# Fitting a nanobody to the putative monooxygenase ycnE

The site on ycnE, a putative monooxygenase from Bacillota, posed a problem of mixed chemistry. Its helices, strands and loop placed hydrophobic side chains beside charges, amides and backbone groups. Covering nonpolar surface is generally favorable, but a polar group that loses its water needs a new partner. All structures and binding outcomes described here were predicted by computation, and none was measured.

Target sequence: MITIIAKFNVLNGSVDEFKKCAVNVVRDTRKEKGNLAYKIYQSREDATKFTFIEEWLNDTAIEQHNNAKHFLQFLEDIKPLTEGDVQIEQLIKVPSVFC

Starting nanobody: EVQLVESGGGLVKPGGSLRLSCAASGFTVRVMNMAWFRQAPGKEREFVSAIALLDRTKYARSVKGRFTISRDNAKNSLYLQMNSLRAEDTAVYYCAAVSYLQSTTDPNEYDYWGQGTLVTVSS

Backbone model:
């Protein structure tokens, strides 16, 4: 199981359009067999900061998502709505019980 | 299997142009962080240019304004257009990729590498 954190900086004035794009990609991504969770959050402190928190079964699931038409379309749609680099981090859970 | 194969290197006179290509297989170039590095004889491998998600680009100061990085999603390929070439640009040029990190100028952060293509700029 792999967790992905992806952070986007949205241009001032583009927040509503970005939200529309994000809702659509969330809906389609949740249909993917290897997706365990896919959620979009807006920062409480800065309305232009958005974070995807994603859970994937394995690397194969992530690769399939990276090639999915709905994801590739999302990237094209949000390119003019955002600025700077997308900050992405992949995580694995640290076991807390039997250590 | 992930593979990167460079082509387009050769001999060119100072002030000339070359276009390098990097054919990728086993991943989609659109979503990868990809870069060009180069290595001259007896020197360390150095950063040339990178292209990240959403087509965000970086260039080494020595090539900015002369080189252009791009990719063609239909051909699953990365390119480097090199204009106004100088003798100091003579090197083996390498295509590199990494899936899950920000683009970086540090060659040790890249997971996948091609075999290289030689560019010689000579009068």
């Amino acid at each position: 199981m792999i967790t992905i954190i992806a952070k986007f900086n949205v241009l001032n004035g583009s927040v509503d359009e970005f939200k529309k794009c994000a809702v659509n990609v969330v809906r389609d991504t949740r249909k993917e067999k290897g997706n365990l969770a896919y959620k979009i959050y807006q920062s409480r402190e800065d309305a232009t900061k958005f974070t995807f928190i994603e859970e994937w079964l394995n690397d194969t699931a992530i690769e399939q998502h990276n090639n999915a038409k709905h994801f590739l379309q999302f990237l094209e749609d949000i390119k003019p709505l955002t600025e700077g680099d997308v900050q992405i981090e992949q995580l694995i859970k640290v076991p807390s019980v039997f250590c | 299997e992930v593979q990167l194969v460079e082509s387009g290197g050769g001999l060119v006179k100072p002030g000339g142009s070359l276009r390098l290509s990097c054919a990728a297989s086993g991943f989609t170039v659109r979503v990868m962080n990809m870069a060009w590095f180069r290595q001259a004889p007896g020197k360390e491998r150095e950063f040339v240019s990178a292209i990240a998600l959403l087509d965000r680009t970086k260039y080494a100061r020595s090539v900015k304004g002369r080189f252009t990085i791009s990719r063609d999603n239909a051909k699953n390929s990365l390119y480097l257009q090199m204009n106004s070439l100088r003798a100091e640009d003579t090197a083996v040029y390498y295509c590199a990729a990494v899936s899950y990190l920000q683009s970086t100028t540090d060659p040790n952060e890249y997971d996948y590498w091609g075999q290289g293509t030689l560019v010689t700029v000579s009068s």

Numbering runs sequentially along each chain, without an antibody scheme. Each variant was compared with the template, meaning the best design up to that point.

## CDR3 and CDR2 around the target's strands

The binder change S103→Q, in CDR3, ranked about level with the starting template. Serine had made no steady contact, and the longer glutamine only grazed target D85. Binder L54 also picked up a contact with target F8, but the change was not kept.

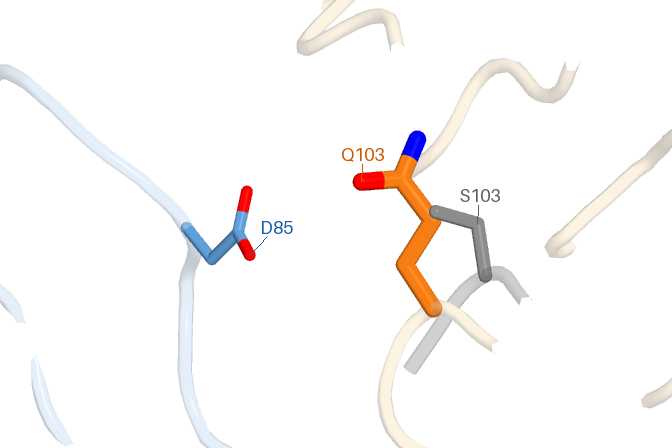
S103→Q near target D85, with the old side chain in gray, the new one in orange and the target in blue. Only one of the repeated predictions is pictured each time, with dashes for its possible hydrogen bonds; only those that persist from model to model count as bonds in the text.

L54→A, in CDR2, ranked far lower. The leucine had rested against target L75 and I78 on a helix and V86 on a strand, which together formed a hydrophobic patch. With alanine, the binder could not be placed with confidence. A lone methyl group was probably too small to cover that patch.

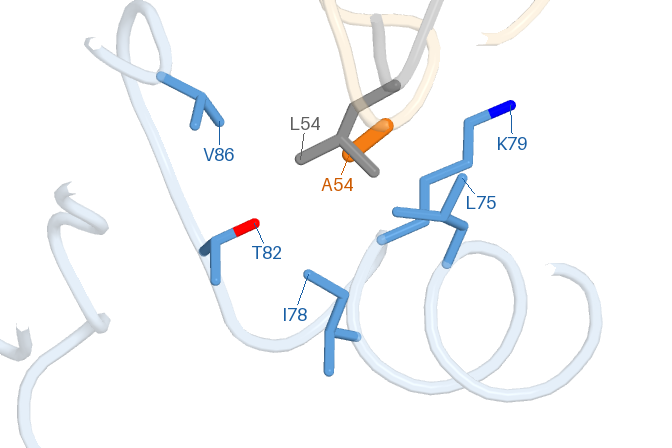
L54→A with target L75, I78, K79, T82 and V86.

The variant carrying R56→K, also in CDR2, ranked lower. Arginine had hydrogen-bonded to the side chain of target T82 and the backbone of T82 and G84, while lying against E83 and G84. The lysine variant had no reliable pose. Since both residues are positive, the difference plausibly lay in arginine's flat guanidinium group, which can donate hydrogen bonds over a wider span.

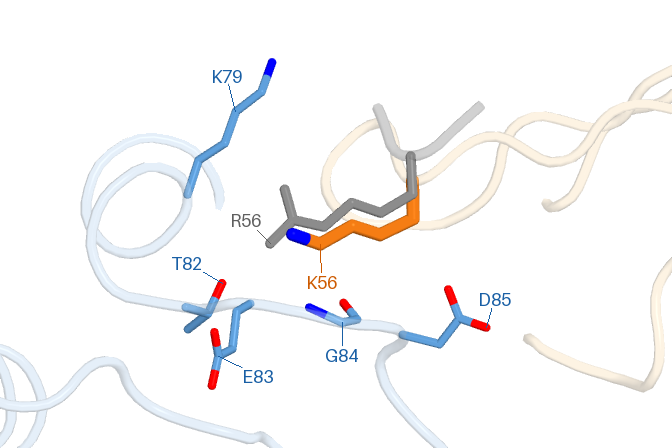
R56→K with target K79, T82, E83, G84 and D85.

Q102→R, in CDR3, left the ranking essentially unchanged. Glutamine had leaned on target Q87, whereas arginine formed a salt bridge with target E89. Meanwhile, binder Y100 lost its contact with target Q90. The gain and loss may have cancelled, and the starting design remained the template.

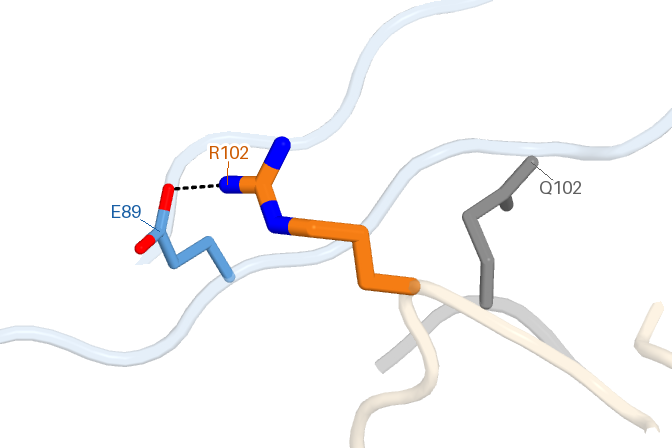
Q102→R near target E89, with the old binder laid onto the new pose.

## CDR1 and CDR2 against the helices

The CDR1 pair T28→N/R30→Q ranked higher and became the template. Binder position 28 kept its hydrogen bond to target N67. Glutamine at 30 preserved the packing against target L72 and added a hydrogen bond to target E76, while binder L54 gained contact with target F8. The amide may have fitted beside the helix better than the longer arginine, but neither change was tested alone, so the credit belonged to the pair.

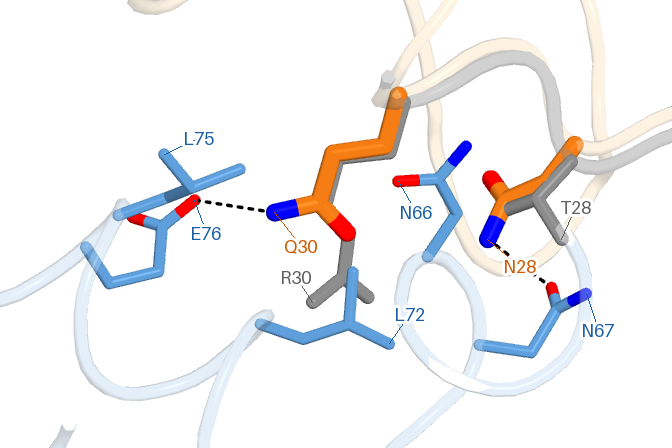
T28→N/R30→Q with target N66, N67, L72, L75 and E76.

With L54→I, the design ranked lower. Isoleucine retained the contacts with target L75, I78 and V86 but missed F8. The two isomers are similarly hydrophobic, yet isoleucine branches closer to the backbone, which suggested that this patch was sensitive to shape.

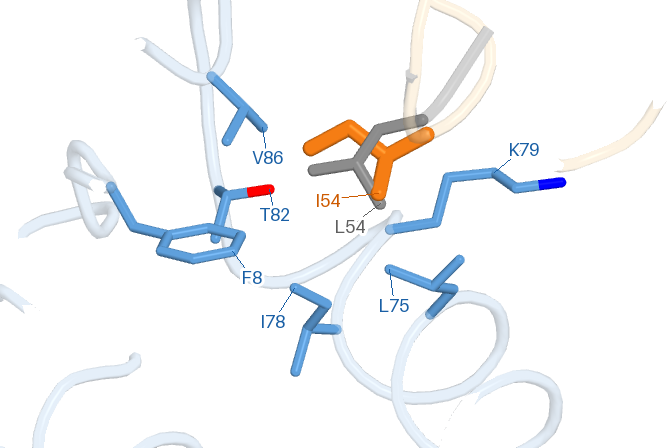
L54→I among target F8, L75, I78, K79, T82 and V86.

L54→Y/Q102→H, spanning CDR2 and CDR3, ranked far below the template. Leucine had covered target F8, L75, I78 and V86, while glutamine had only brushed target D85 and Q87. No dependable pose emerged for the variant. A bulky ring with a polar tip may have fitted the patch poorly, although its effect could not be separated from that of the histidine.

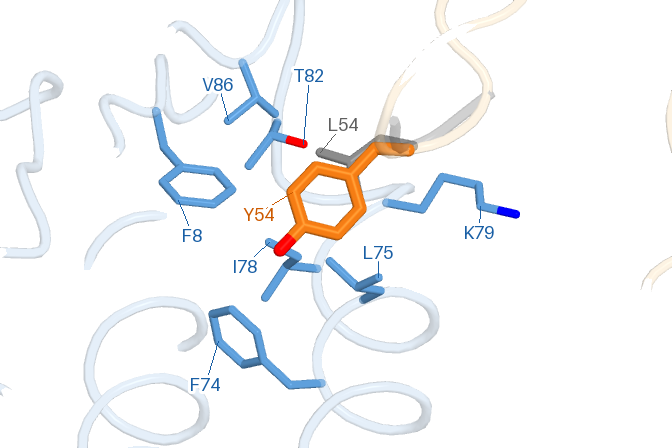
L54→Y with target F8, F74, L75, I78 and V86 among the residues drawn, the variant laid onto the earlier design's pose.

## CDR3 between strand and helix

Q102→R, now made alongside binder N28 and Q30, ranked higher and was carried forward. Glutamine's faint contacts with target D85 and Q87 disappeared, and arginine found no steady partner. Elsewhere, binder Q30 gained a hydrogen bond to the backbone of target L72, and binder Y100 came against target F71. Arginine's own contacts did not explain the result, so the benefit may have come from a shift in how the binder sat.

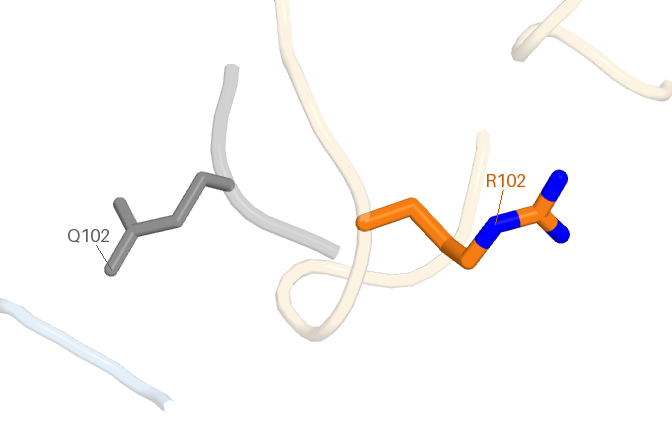
Q102→R with the old binder laid onto the new pose and no target residue near enough to draw.

On this template, S103→Q ranked higher and was also kept. Where serine had lacked a stable contact, glutamine hydrogen-bonded to the backbone of target V86, its extra length presumably bringing the amide within reach of the strand. The same change had been neutral in the starting design, so its value depended on the residues around it.

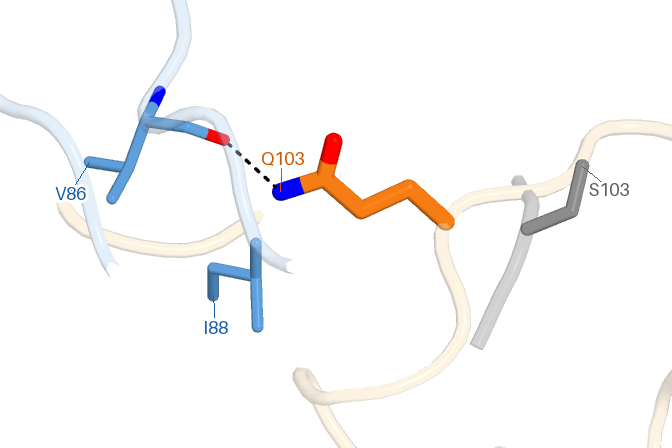
S103→Q with target V86 and I88.

Changing the binder's CDR3 tyrosine, Y100→I, lowered the ranking. Tyrosine had packed against target N66, F71 and I88 and hydrogen-bonded to N66, whereas isoleucine scarcely reached them. Other contacts went too: binder Q30 with the backbone of target L72, binder V31 with target F71, and the binder's framework residue N73 with target E76. The long aromatic side chain seemed to help seat the neighboring parts of the binder.

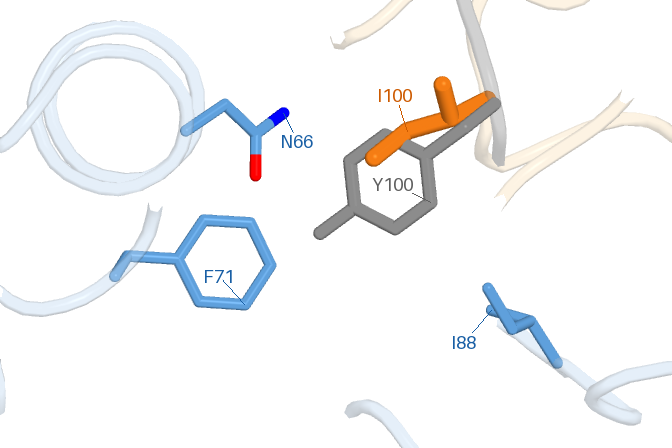
Y100→I with target N66, F71 and I88.

## CDR2, CDR1 and the hydrophobic patch

The L54→H variant ranked far lower. In the template, leucine touched target F8, L75, I78, K79 and V86. Histidine kept all but L75 and formed a hydrogen bond to target T82. Binder R56, however, lost its bonds to both the side chain and backbone of T82, while gaining a contact with target D85. The polar ring probably suited the patch poorly and may have competed with arginine for the threonine.

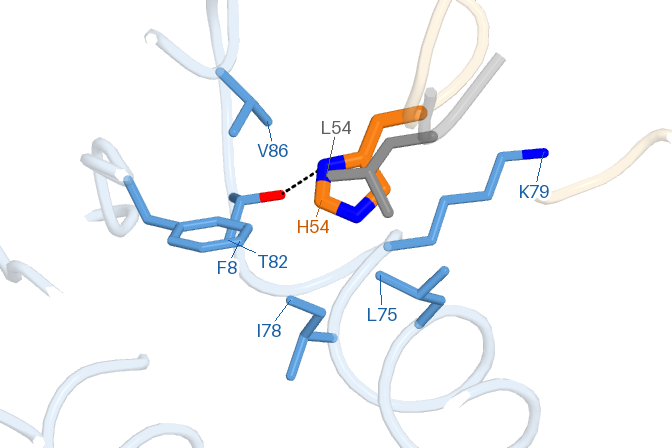
L54→H among target F8, L75, I78, K79, T82 and V86.

Together, Q30→I/L54→M ranked far lower as well. Isoleucine lay against target L72 and E76, but its hydrocarbon side chain could not reproduce glutamine's hydrogen bonds. Methionine kept target F8, I78 and K79 and lost L75 and V86. Both positions gave something up, so the fall could not be assigned to either alone.

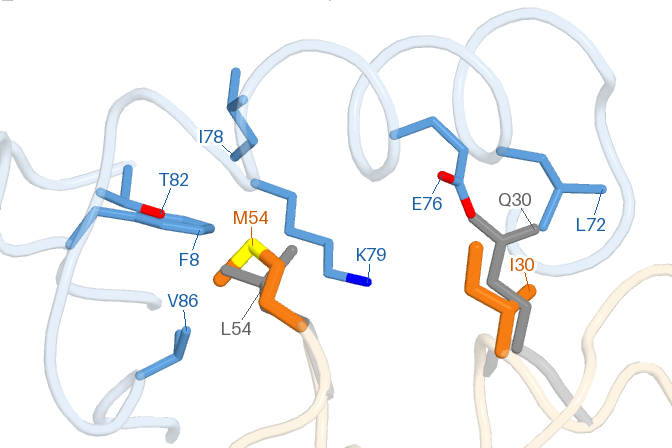
Q30→I/L54→M with target F8, L72, E76, I78, K79, T82 and V86.

## CDR3 near target I88 and Q90

R102→H placed the design lower than the template. Arginine had only skimmed target Q90, and histidine made no lasting contact. Such sparse contacts did not account for the drop. Histidine is mostly uncharged at neutral pH, so a loss of longer-range attraction or a change in loop shape was possible.

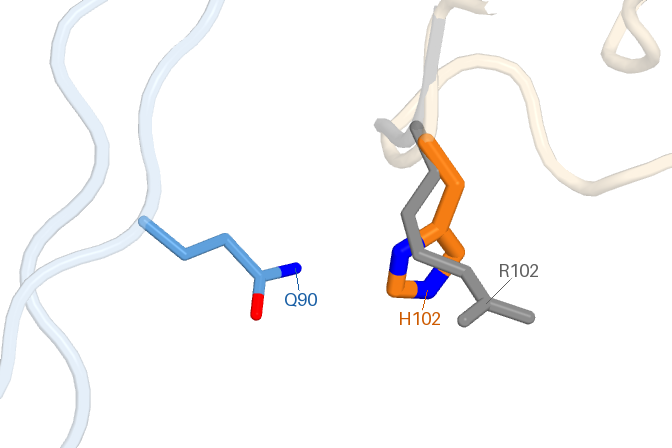
R102→H near target Q90.

For Y100→D, the ranking was far lower. Aspartate held none of tyrosine's contacts with target N66, F71 and I88. Binder L101 moved from target I4 and Q90 to I88, and binder Q103 lost its bond to the backbone of target V86. A short, charged side chain was probably a poor match for this largely nonpolar surface, and the loop appeared to rearrange without the ring.

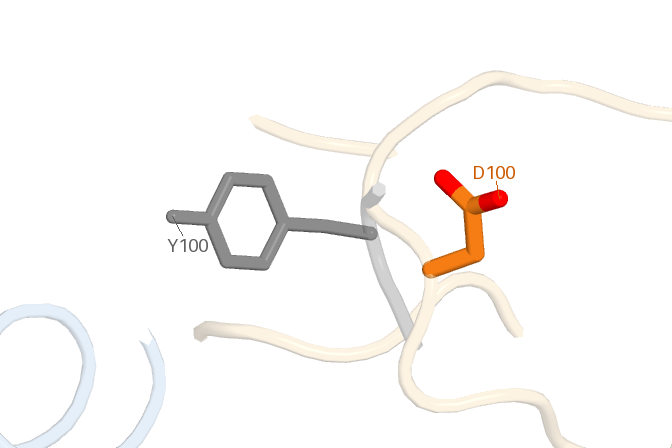
Y100→D with the old binder laid onto the new pose and no target residue close enough to show.

## CDR1 and CDR3 on the helical face

Q30→W, in CDR1, ranked lower. Tryptophan rested on target L75 but gave up glutamine's packing against target L72 and its hydrogen bonds to the L72 backbone and to E76. Binder N73 also lost its bond to target E76. The larger nonpolar surface apparently did not repay the loss of these polar contacts.

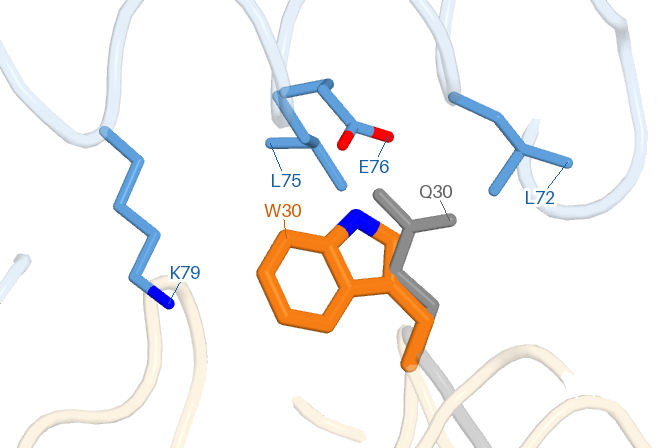
Q30→W with target L72, L75, E76 and K79.

Nearby, N28→L ranked about the same as the template. Asparagine by now made only glancing contact with target N67 and L72, and leucine packed against both. The closer contact brought no clear benefit, suggesting a tolerant position, and asparagine stayed.

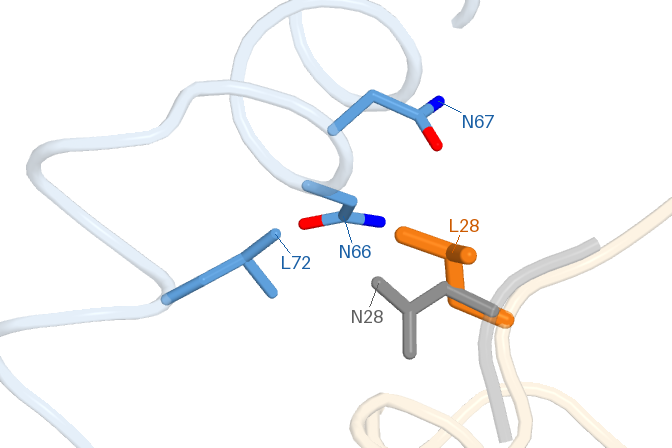
N28→L with target N66, N67 and L72.

The CDR3 change Y100→S ranked far lower. Serine lost tyrosine's hold on target N66, F71 and I88. As with aspartate, binder L101 traded target I4 and Q90 for I88, and binder Q103 lost the backbone of target V86. Because a neutral residue produced the same pattern, the missing ring was a likelier cause than charge. Isoleucine's milder drop fitted this reading, since it retained some nonpolar bulk.

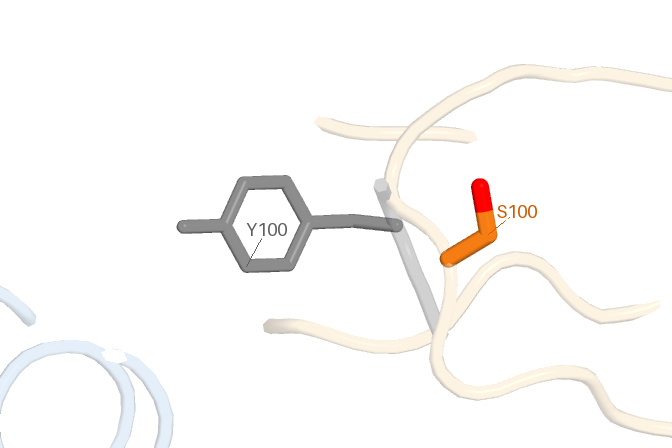
Y100→S with the old binder laid onto the new pose and no target residue within drawing range.

## The whole interface

The best design overall carried T28→N/R30→Q/Q102→R/S103→Q. It ranked far higher than the start, and its interface was predicted with moderate confidence.

Final nanobody: EVQLVESGGGLVKPGGSLRLSCAASGFNVQVMNMAWFRQAPGKEREFVSAIALLDRTKYARSVKGRFTISRDNAKNSLYLQMNSLRAEDTAVYYCAAVSYLRQTTDPNEYDYWGQGTLVTVSS

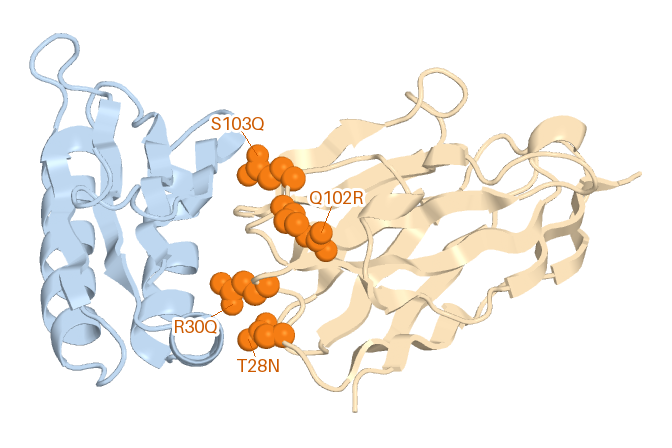
The final complex, with the target in pale blue, the binder in pale orange and the side chains that differ from the start as orange spheres.

The predictions favored a binder with two anchors. Position 54 was best served by leucine, spread across target F8, L75, I78, K79 and V86. Position 100 was best served by tyrosine, which covered target F71 and I88 and hydrogen-bonded to N66. Binder V31, L53 and L101 added packing, D55 formed a salt bridge with target K79, and binder N73 bonded to target E76, although none of these was varied.

Around the anchors, the predictions favored polar side chains with the right reach: arginine at 56 for the target's T82–G84 loop, glutamine at 30 for target L72 and E76, and glutamine at 103 for the backbone of target V86. Arginine was preferred at 102 without a clear structural reason, and the changes at 102 and 103 helped only once others were in place. Position 28 accepted either asparagine or leucine. The choices to avoid for predicted binding were a smaller, differently branched or polar side chain at 54, a short nonaromatic one at 100, lysine at 56, histidine at 102, and hydrophobic bulk in place of the hydrogen bonds at 30.